# Nanobody swaps against the bacterial beta sliding clamp

A glutamate on one strand of the bacterial beta sliding clamp offered a binder both an acidic tip to hydrogen bond with and a short carbon stem to lean on. The clamp is the ring that holds DNA polymerase on DNA during replication. The binder was a 117-residue nanobody. Every structure and binding effect described here came from computation, not experiment.

Target sequence, possibly a single domain: MKIQGDYFEMVFPRPDYEFPDYRRILPTSFKTILEVNREELLETVNRSLGADKVRLTREDGVLSITGKIGEGNFTHKVNVAGEGEMKATYNPKFLRDALIAMDSELVTIGFVETNSPLQMTPEDGEGEKYLVMPIRDI

Starting nanobody: QVQLVESGGGLVQAGDSLRLSCAASGRTDSIILMGWFRQAPGKERERVASIGLKSGRTDYADSVKGRFTISRDNAKRTLYLQMNTLKPEDTAVYYCAAIVVSATRYWGQGTQVTVSS

Predicted starting complex, target first:
Amino acid sequence: MKIQGDYFEMVFPRPDYEFPDYRRILPTSFKTILEVNREELLETVNRSLGADKVRLTREDGVLSITGKIGEGNFTHKVNVAGEGEMKATYNPKFLRDALIAMDSELVTIGFVETNSPLQMTPEDGEGEKYLVMPIRDI
Amino acid sequence: QVQLVESGGGLVQAGDSLRLSCAASGRTDSIILMGWFRQAPGKERERVASIGLKSGRTDYADSVKGRFTISRDNAKRTLYLQMNTLKPEDTAVYYCAAIVVSATRYWGQGTQVTVSS
């Protein structure tokens, strides 16, 4: 979904005859800004696709992706630059979809809080925004 | 609302050192992450180094680790890249970049670095 040189993807069930102004729901300030290699993150997310959900945690400069496949737990770590902490749960398929829609080497991740949308933007683009809604898990 | 101006590029010999500067102006209090990128002819722009402005955490491309050092002088609002042991493959236009709290990225105009054998 693209709007005026900006576009974002949201996972919701209904088509919209009149497009709502989603700019009102976009965060204007992020507490956490990370920069990550797109292919490295995508490869890690692809290895996690067997899980129904993954937890992303950024602490002490390290991004960890954790989840379960069957009875097995996994933790993958991805090199990231940036500022701030994050902790939230996502559908790995939605993370993959956002990452494959981009063609950049780096992705900028904007994060506010656990139950807010995650924003991803390509480092070489202007105005493209990809929103990934979190899973509220317990 | 943020302007970035690079300086310090030039022509040097392999093995030489060079120090790039980036002066930031405008709404600089909103900047959260800064970095250096470079683009060689016919190649895509690549990240060289970055620094978090609250934490001071630095990150480097593998190709420059141990040779390049990113730093910042908060009193002058200036970002630096110290480039030691330069190689011909470091030849590129070097760009300063900043990301503000809105996740908006700003770019400088670039400064040419040419390393000859």
């Amino acid at each position: 979904m693209k709007i005026q040189g900006d576009y974002f993807e949201m996972v919701f069930p209904r088509p919209d005859y009149e497009f709502p102004d989603y700019r009102r729901i976009l965060p204007t300030s992020f507490k956490t800004i990370l920069e990550v290699n797109r292919e490295e993150l995508l490869e890690t997310v692809n290895r996690s696709l067997g899980a129904d959900k993954v937890r992303l945690t950024r602490e002490d400069g390290v991004l960890s992706i954790t989840g379960k496949i069957g009875e097995g737990n996994f933790t993958h770590k991805v090199n990231v630059a940036g500022e701030g902490e994050m902790k939230a749960t996502y559908n790995p398929k939605f993370l993959r979809d956002a990452l494959i829609a981009m063609d950049s080497e780096l992705v900028t991740i904007g994060f506010v809080e656990t139950n807010s949308p995650l924003q991803m933007t390509p480092e070489d683009g202007e105005g493209e925004k990809y929103l990934v809604m979190p899973i509220r898990d317990i | 609302q943020v302007q970035l101006v690079e300086s310090g590029g030039g022509l040097v010999q392999a093995g030489d050192s060079l120090r790039l500067s980036c002066a930031a102006s405008g709404r600089t209090d909103s900047i959260i992450l800064m970095g250096w990128f470079r683009q060689a002819p016919g190649k895509e722009r690549e990240r060289v180094a970055s620094i978090g402005l609250k934490s001071g955490r630095t990150d480097y491309a593998d190709s420059v680790k141990g040779r390049f050092t990113i730093s910042r002088d908060n009193a002058k609002r200036t970002l630096y890249l110290q480039m030691n042991t330069l190689k011909p493959e470091d030849t590129a236009v070097y760009y300063c970049a900043a990301i503000v709290v809105s996740a908006t990225r700003y770019w400088g105009q670039g400064t040419q670095v040419t390393v000859s054998s």

Residues are numbered sequentially along each chain, without an antibody numbering scheme. The glutamate was target Glu83, held in the starting model by hydrogen bonds from binder Leu53, Lys54 and Ser55 in CDR2. The binder's CDR3 lay across target Phe30, Ile33 and Glu35, while its framework rested on target Leu106.

A script chose the swaps, all in the binder. Each variant was built from and compared with the parent sequence, meaning the best design up to that point.

## A103Y

Binder Ala103, in CDR3, rested against target Phe30. With A103Y, predicted binding became far worse, and the swap was dropped.

The variant had no reliable pose from which to read contacts. Aromatic rings can pair well, but a spot that suited a methyl group may have had no room for tyrosine.

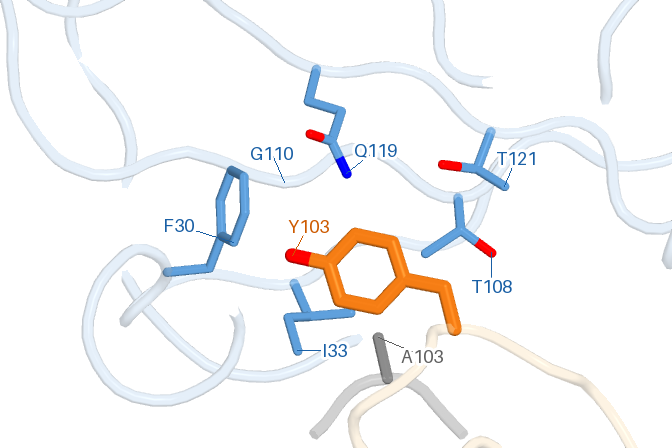
A103Y near target Phe30, Ile33 and Thr108, with the old side chain in gray, the new one in orange and target residues in blue. Each close-up shows one of several predicted models, with close polar atoms joined by dashes; the description keeps to bonds found in a majority of the models.

## V101I and R105I

Both swaps fell in CDR3. Binder Val101 made a main-chain hydrogen bond with the backbone of target Phe30, and binder Arg105 formed a salt bridge with target Glu35 and a hydrogen bond to Thr108. Carrying V101I and R105I, the binder was predicted to interact far more weakly than the parent sequence, and neither was kept.

The complex could not be modelled with confidence. Removing a positive charge beside Glu35 was a plausible cause, but the two effects could not be separated.

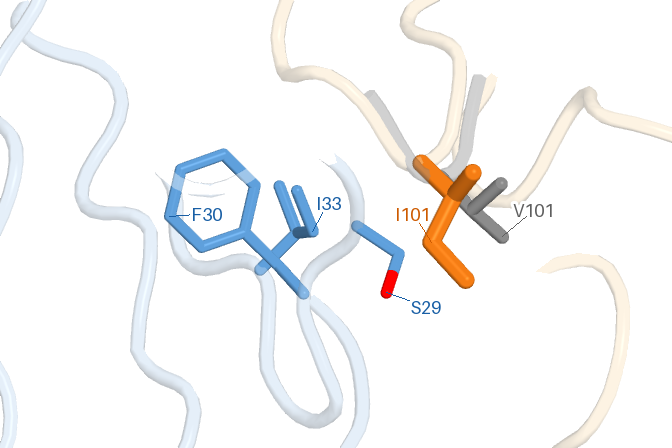
V101I beside target Ser29, Phe30 and Ile33.

## I32L and V101E

Binder Ile32, in CDR1, lay against target Ile33 and Glu83, while binder Val101 paired with the Phe30 backbone. Together, I32L and V101E helped predicted binding, and this variant became the parent sequence.

Leu32 touched the same residues and Glu101 kept the backbone bond. Elsewhere, binder Arg105 gained a hydrogen bond to the backbone of target Glu123. The pair may have seated the loops a little differently, but neither swap could be credited alone.

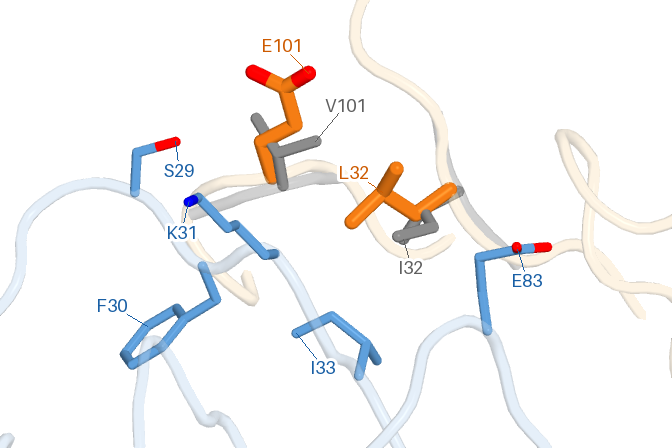
I32L and V101E with target Ser29, Phe30, Ile33 and Glu83.

## I99R

Binder Ile99, in CDR3, sat against target Ile33 and Thr108. Modelled binding suffered with I99R, so isoleucine stayed.

Arg99 formed salt bridges with target Glu35 and Glu123 and a hydrogen bond to Thr108, but lost the contact with Ile33. Binder Arg105 traded its backbone bond to Glu123 for a salt bridge, and binder Phe37 came away from target Leu106. The new charge pairs apparently did not repay the lost hydrophobic contacts, perhaps because charged groups are costly to strip of water.

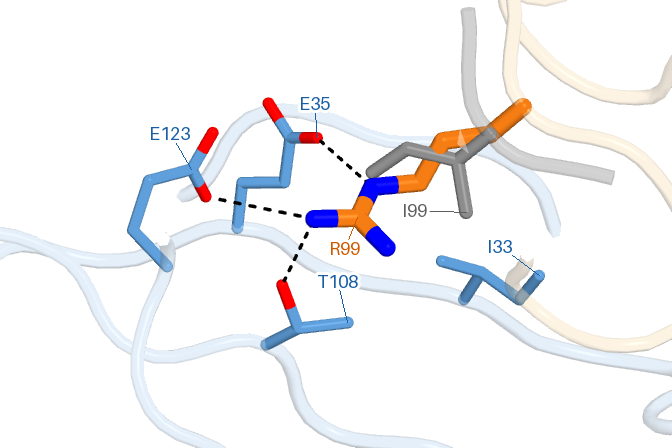
I99R among target Ile33, Glu35, Thr108 and Glu123.

## R57K

Binder Arg57, in CDR2, lay on target Asp60 and Gly61 and formed a salt bridge with Asp60, close to the positive charge of target Arg58. With R57K, the binder was expected to hold the target about as firmly, and the parent sequence was retained.

Lys57 kept the salt bridge, giving up both the packing and the close approach to Arg58. Less repulsion may have offset less contact.

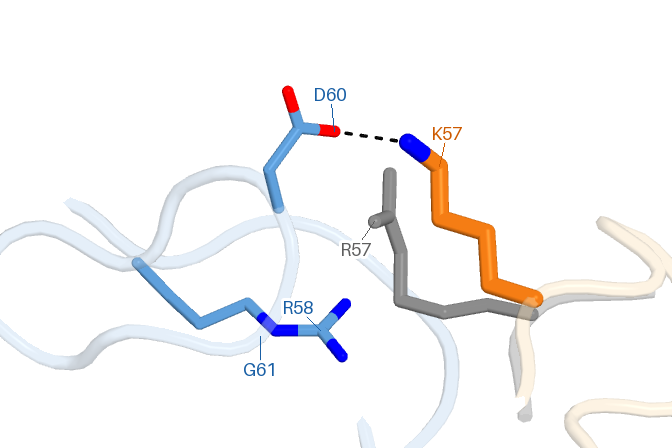
R57K next to target Arg58, Asp60 and Gly61.

## L32N

Binder Leu32 nestled against target Ile33 and Glu83. When it came to L32N, predicted binding got worse, and leucine remained.

Asn32 reached the same residues, but binder Lys54 no longer leaned on Glu83. Asparagine is near leucine in size, so the likely problem was a polar amide facing the hydrocarbon of Ile33.

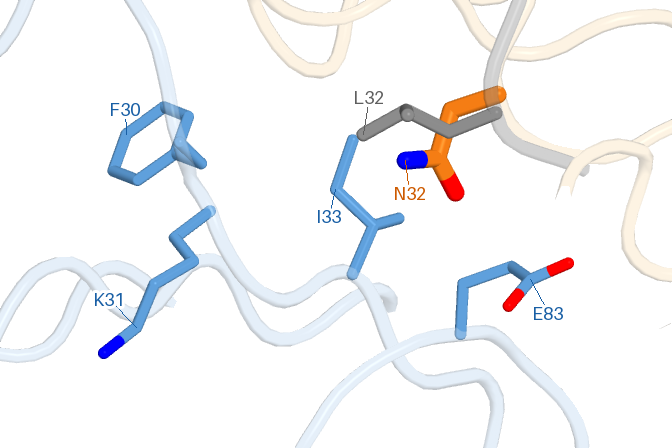
L32N against target Ile33 and Glu83.

## G52K

Binder Gly52, in CDR2, only grazed target Gly82 and Glu83. Carrying G52K, the binder formed a far weaker predicted interaction than the parent sequence, and the swap was discarded.

No dependable pose emerged. Lysine might seem a natural partner for Glu83, but the loop probably ran too close to the target strand to admit its side chain.

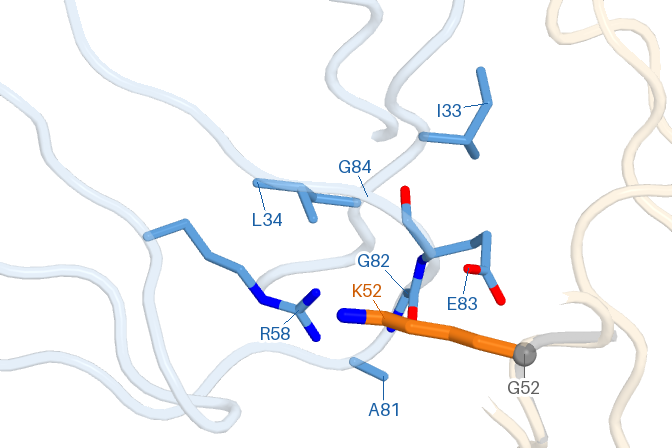
G52K laid onto the parent sequence's pose, near target Ala81, Gly82 and Glu83.

## L53H

The neighbouring binder residue, Leu53, hydrogen bonded to target Glu83 through its backbone. L53H left predicted binding essentially unchanged and was not adopted.

His53 made the same bond. A main-chain contact does not require one particular side chain, which likely explained the tolerance.

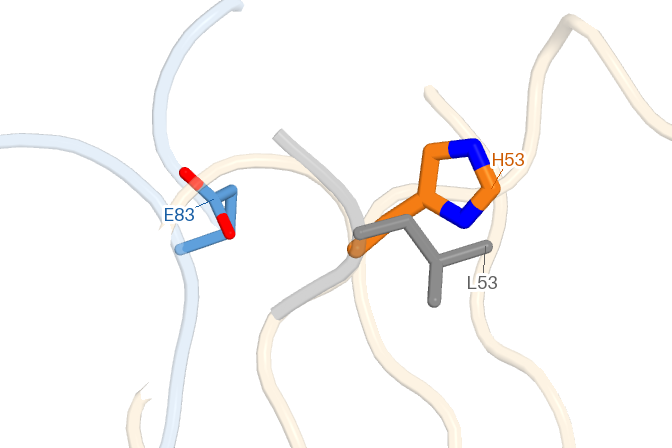
L53H beside target Glu83.

## G52D and R57W

Binder Gly52 skimmed target Gly82 and Glu83, and binder Arg57 lay on Asp60 and Gly61, bridging to Asp60 near Arg58. Modelled binding suffered badly with G52D and R57W, and both were dropped.

The variant could not be placed reliably. Aspartate would have brought bulk and negative charge next to Glu83, while tryptophan removed the charge partner of Asp60. Either could have contributed.

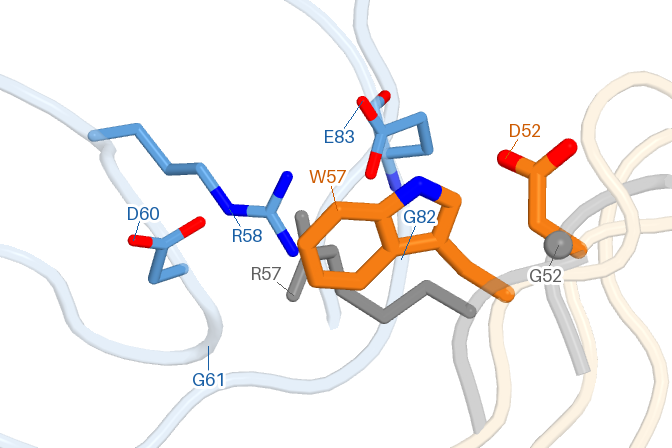
G52D and R57W with target Arg58, Asp60, Gly61, Gly82 and Glu83.

## R105K

Binder Arg105 formed a salt bridge with target Glu35 and rested on Glu123, hydrogen bonding to its backbone. With R105K, the binder held the target more firmly in the prediction, and this variant became the parent sequence.

Lys105 formed salt bridges with both Glu35 and Glu123 and still rested on the latter. Its compact charged tip may have fitted between the acids better than arginine's broad one. Binder Glu101 also gained a hydrogen bond to target Ser29, while binder Asp59 drew back from target Ala81.

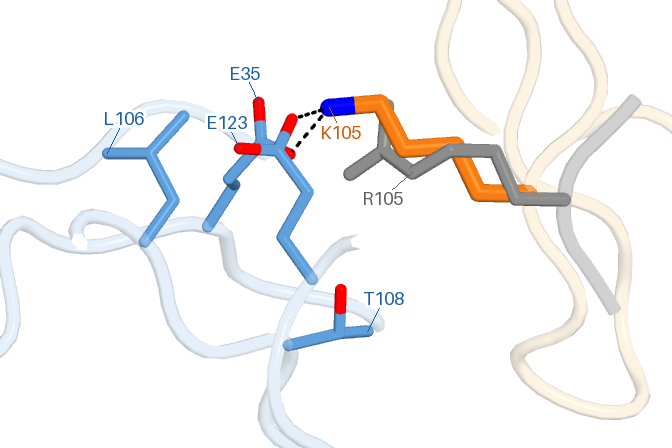
R105K with target Glu35, Thr108 and Glu123.

## G52F and D59E

In CDR2, binder Gly52 brushed target Gly82 and Glu83, and binder Asp59 made only slight contact with Val80 and Ala81. When it came to G52F and D59E, predicted binding got far worse, and neither was carried forward.

No trustworthy pose was obtained. Crowding by the phenyl ring would fit the earlier results at position 52, although D59E was never tested alone.

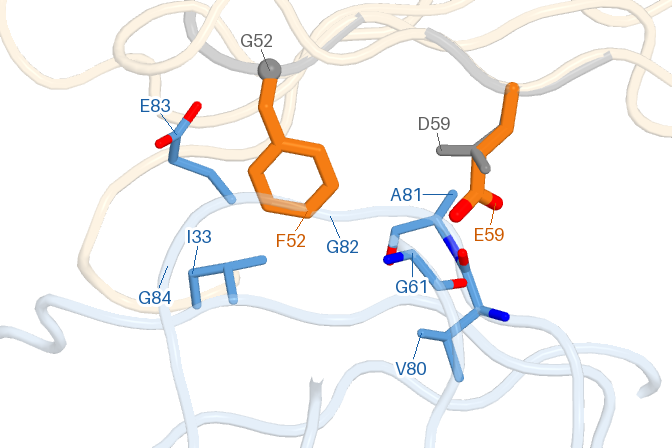
G52F and D59E laid onto the parent sequence's pose, near target Val80, Ala81, Gly82 and Glu83.

## G52T and R57K

Binder Gly52 again lay just within reach of target Gly82 and Glu83, while binder Arg57 rested on Asp60 and Gly61 near Arg58. Carrying G52T and R57K, the binder had a far weaker computed interaction than the parent sequence, which stayed in place.

Thr52 pressed on Gly82 and Glu83 and hydrogen bonded to Glu83, and Lys57 formed a salt bridge with Asp60. However, binder Leu53 lost its backbone bond to Glu83, Leu32 lost contact with that glutamate, and binder Arg47 left target Ala81. Since R57K alone had been about neutral in an earlier parent sequence, threonine was the likelier cause. Even a modest side chain seemed to pry the loop away.

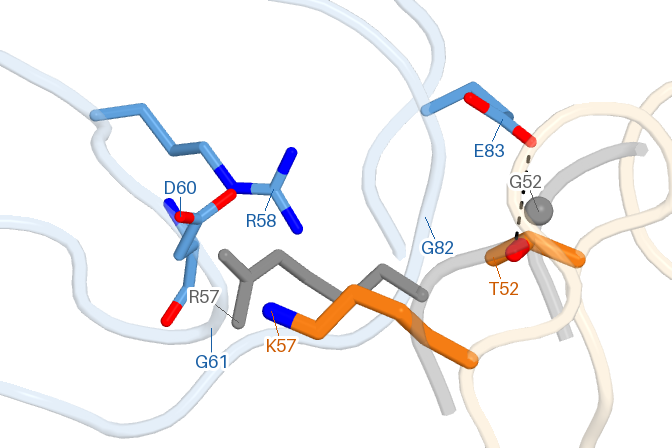
G52T and R57K with target Arg58, Asp60, Gly61, Gly82 and Glu83.

## E101S

Binder Glu101 hydrogen bonded to target Ser29 and paired with the Phe30 backbone. E101S made little difference to predicted binding, so glutamate was kept.

Ser101 preserved the backbone bond but not the one to Ser29. In the framework, binder Arg45 gained a salt bridge with target Glu123, and Arg47 left Ala81. The main chain appeared to matter more here than the acidic side chain.

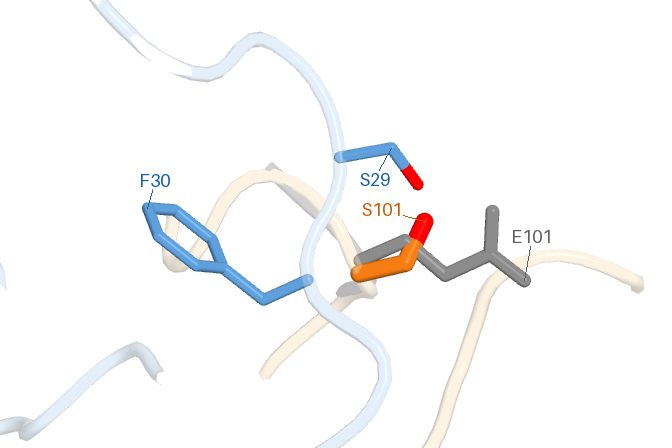
E101S beside target Ser29 and Phe30.

## S50R

Binder Ser50, in CDR2, scarcely reached target Ala81. Modelled binding improved with S50R, and this variant became the parent sequence.

Arg50 lay along Ala81 and formed a salt bridge with target Glu35, and binder Arg45 gained one with Glu123. The contact between binder Arg47 and Ala81 was lost, as was the bond from Glu101 to Ser29. Unlike I99R, this swap added charge at a position that had contributed little, which probably made it a net gain.

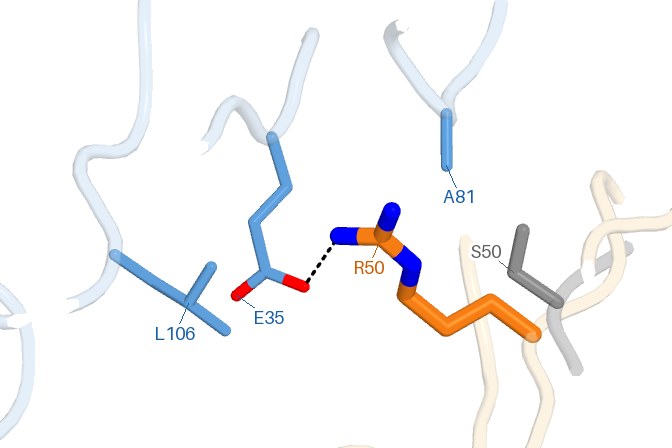
S50R with target Glu35, Ala81 and Leu106.

## I99M

Binder Ile99 now fitted against target Ile33, Glu35 and Thr108. With I99M, the binder was predicted to hold the target far less firmly, and the swap was dropped.

Met99 still touched Ile33 and Thr108 but not Glu35. Binder Lys105 stopped resting on target Glu123 and binder Trp107 lost a hydrogen bond to Asp124, although Arg57 regained its salt bridge with Asp60. With both arginine and methionine faring worse, isoleucine's compact, branched shape seemed to matter beyond hydrophobicity alone.

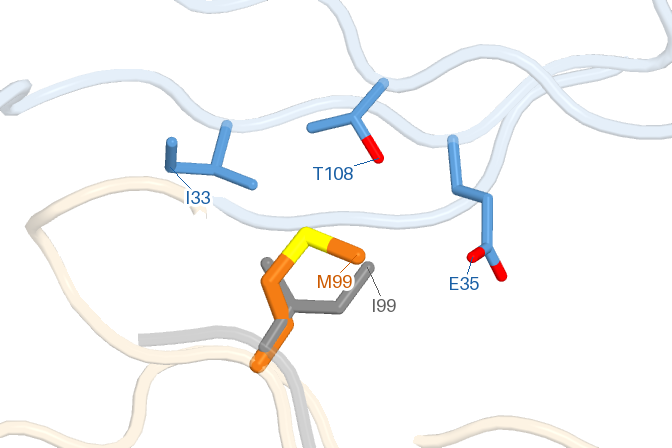
I99M among target Ile33, Glu35 and Thr108.

## Final design

The best design carried I32L, S50R, V101E and R105K. Its predicted binding was far better than that of the starting nanobody, and its interface was modelled with confidence.

Final nanobody: QVQLVESGGGLVQAGDSLRLSCAASGRTDSILLMGWFRQAPGKERERVARIGLKSGRTDYADSVKGRFTISRDNAKRTLYLQMNTLKPEDTAVYYCAAIVESATKYWGQGTQVTVSS

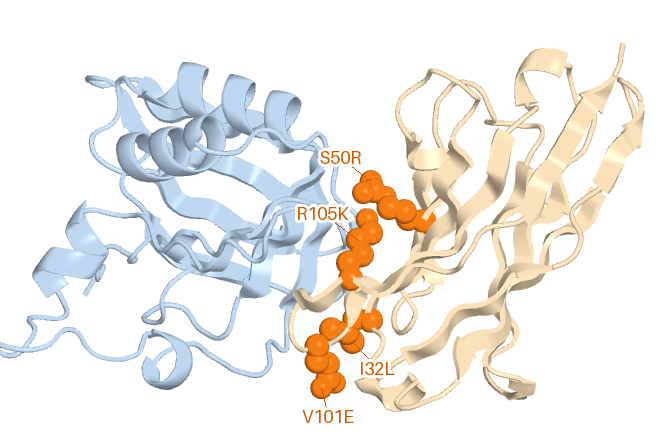
The whole final complex, with the target in pale blue, the binder in pale orange and side chains differing from the start as orange spheres.

## What the target wanted from a binder

The predictions favored a close fit around target Glu83, with hydrogen bonds from binder residues 53 to 55 and glycine at 52. Target Ile33 was best served by branched hydrophobic side chains, leucine at binder position 32 and isoleucine at 99. Beside target Phe30, a backbone bond from position 101 and a small alanine at 103 were favored.

The acidic patch of target Glu35, Glu123 and Asp124 suited positive charge from binder Arg50 and Lys105, supported by framework Arg45 and Trp107. Framework Phe37 covered target Leu106. There was some latitude elsewhere, with histidine tolerated at binder position 53, lysine at 57 and serine at 101.

The predictions argued against every side chain tried at 52, a bulky ring at 103, a polar amide at 32 and long, flexible replacements at 99. They favored added salt bridges where the existing hydrophobic packing and backbone bonds were largely preserved.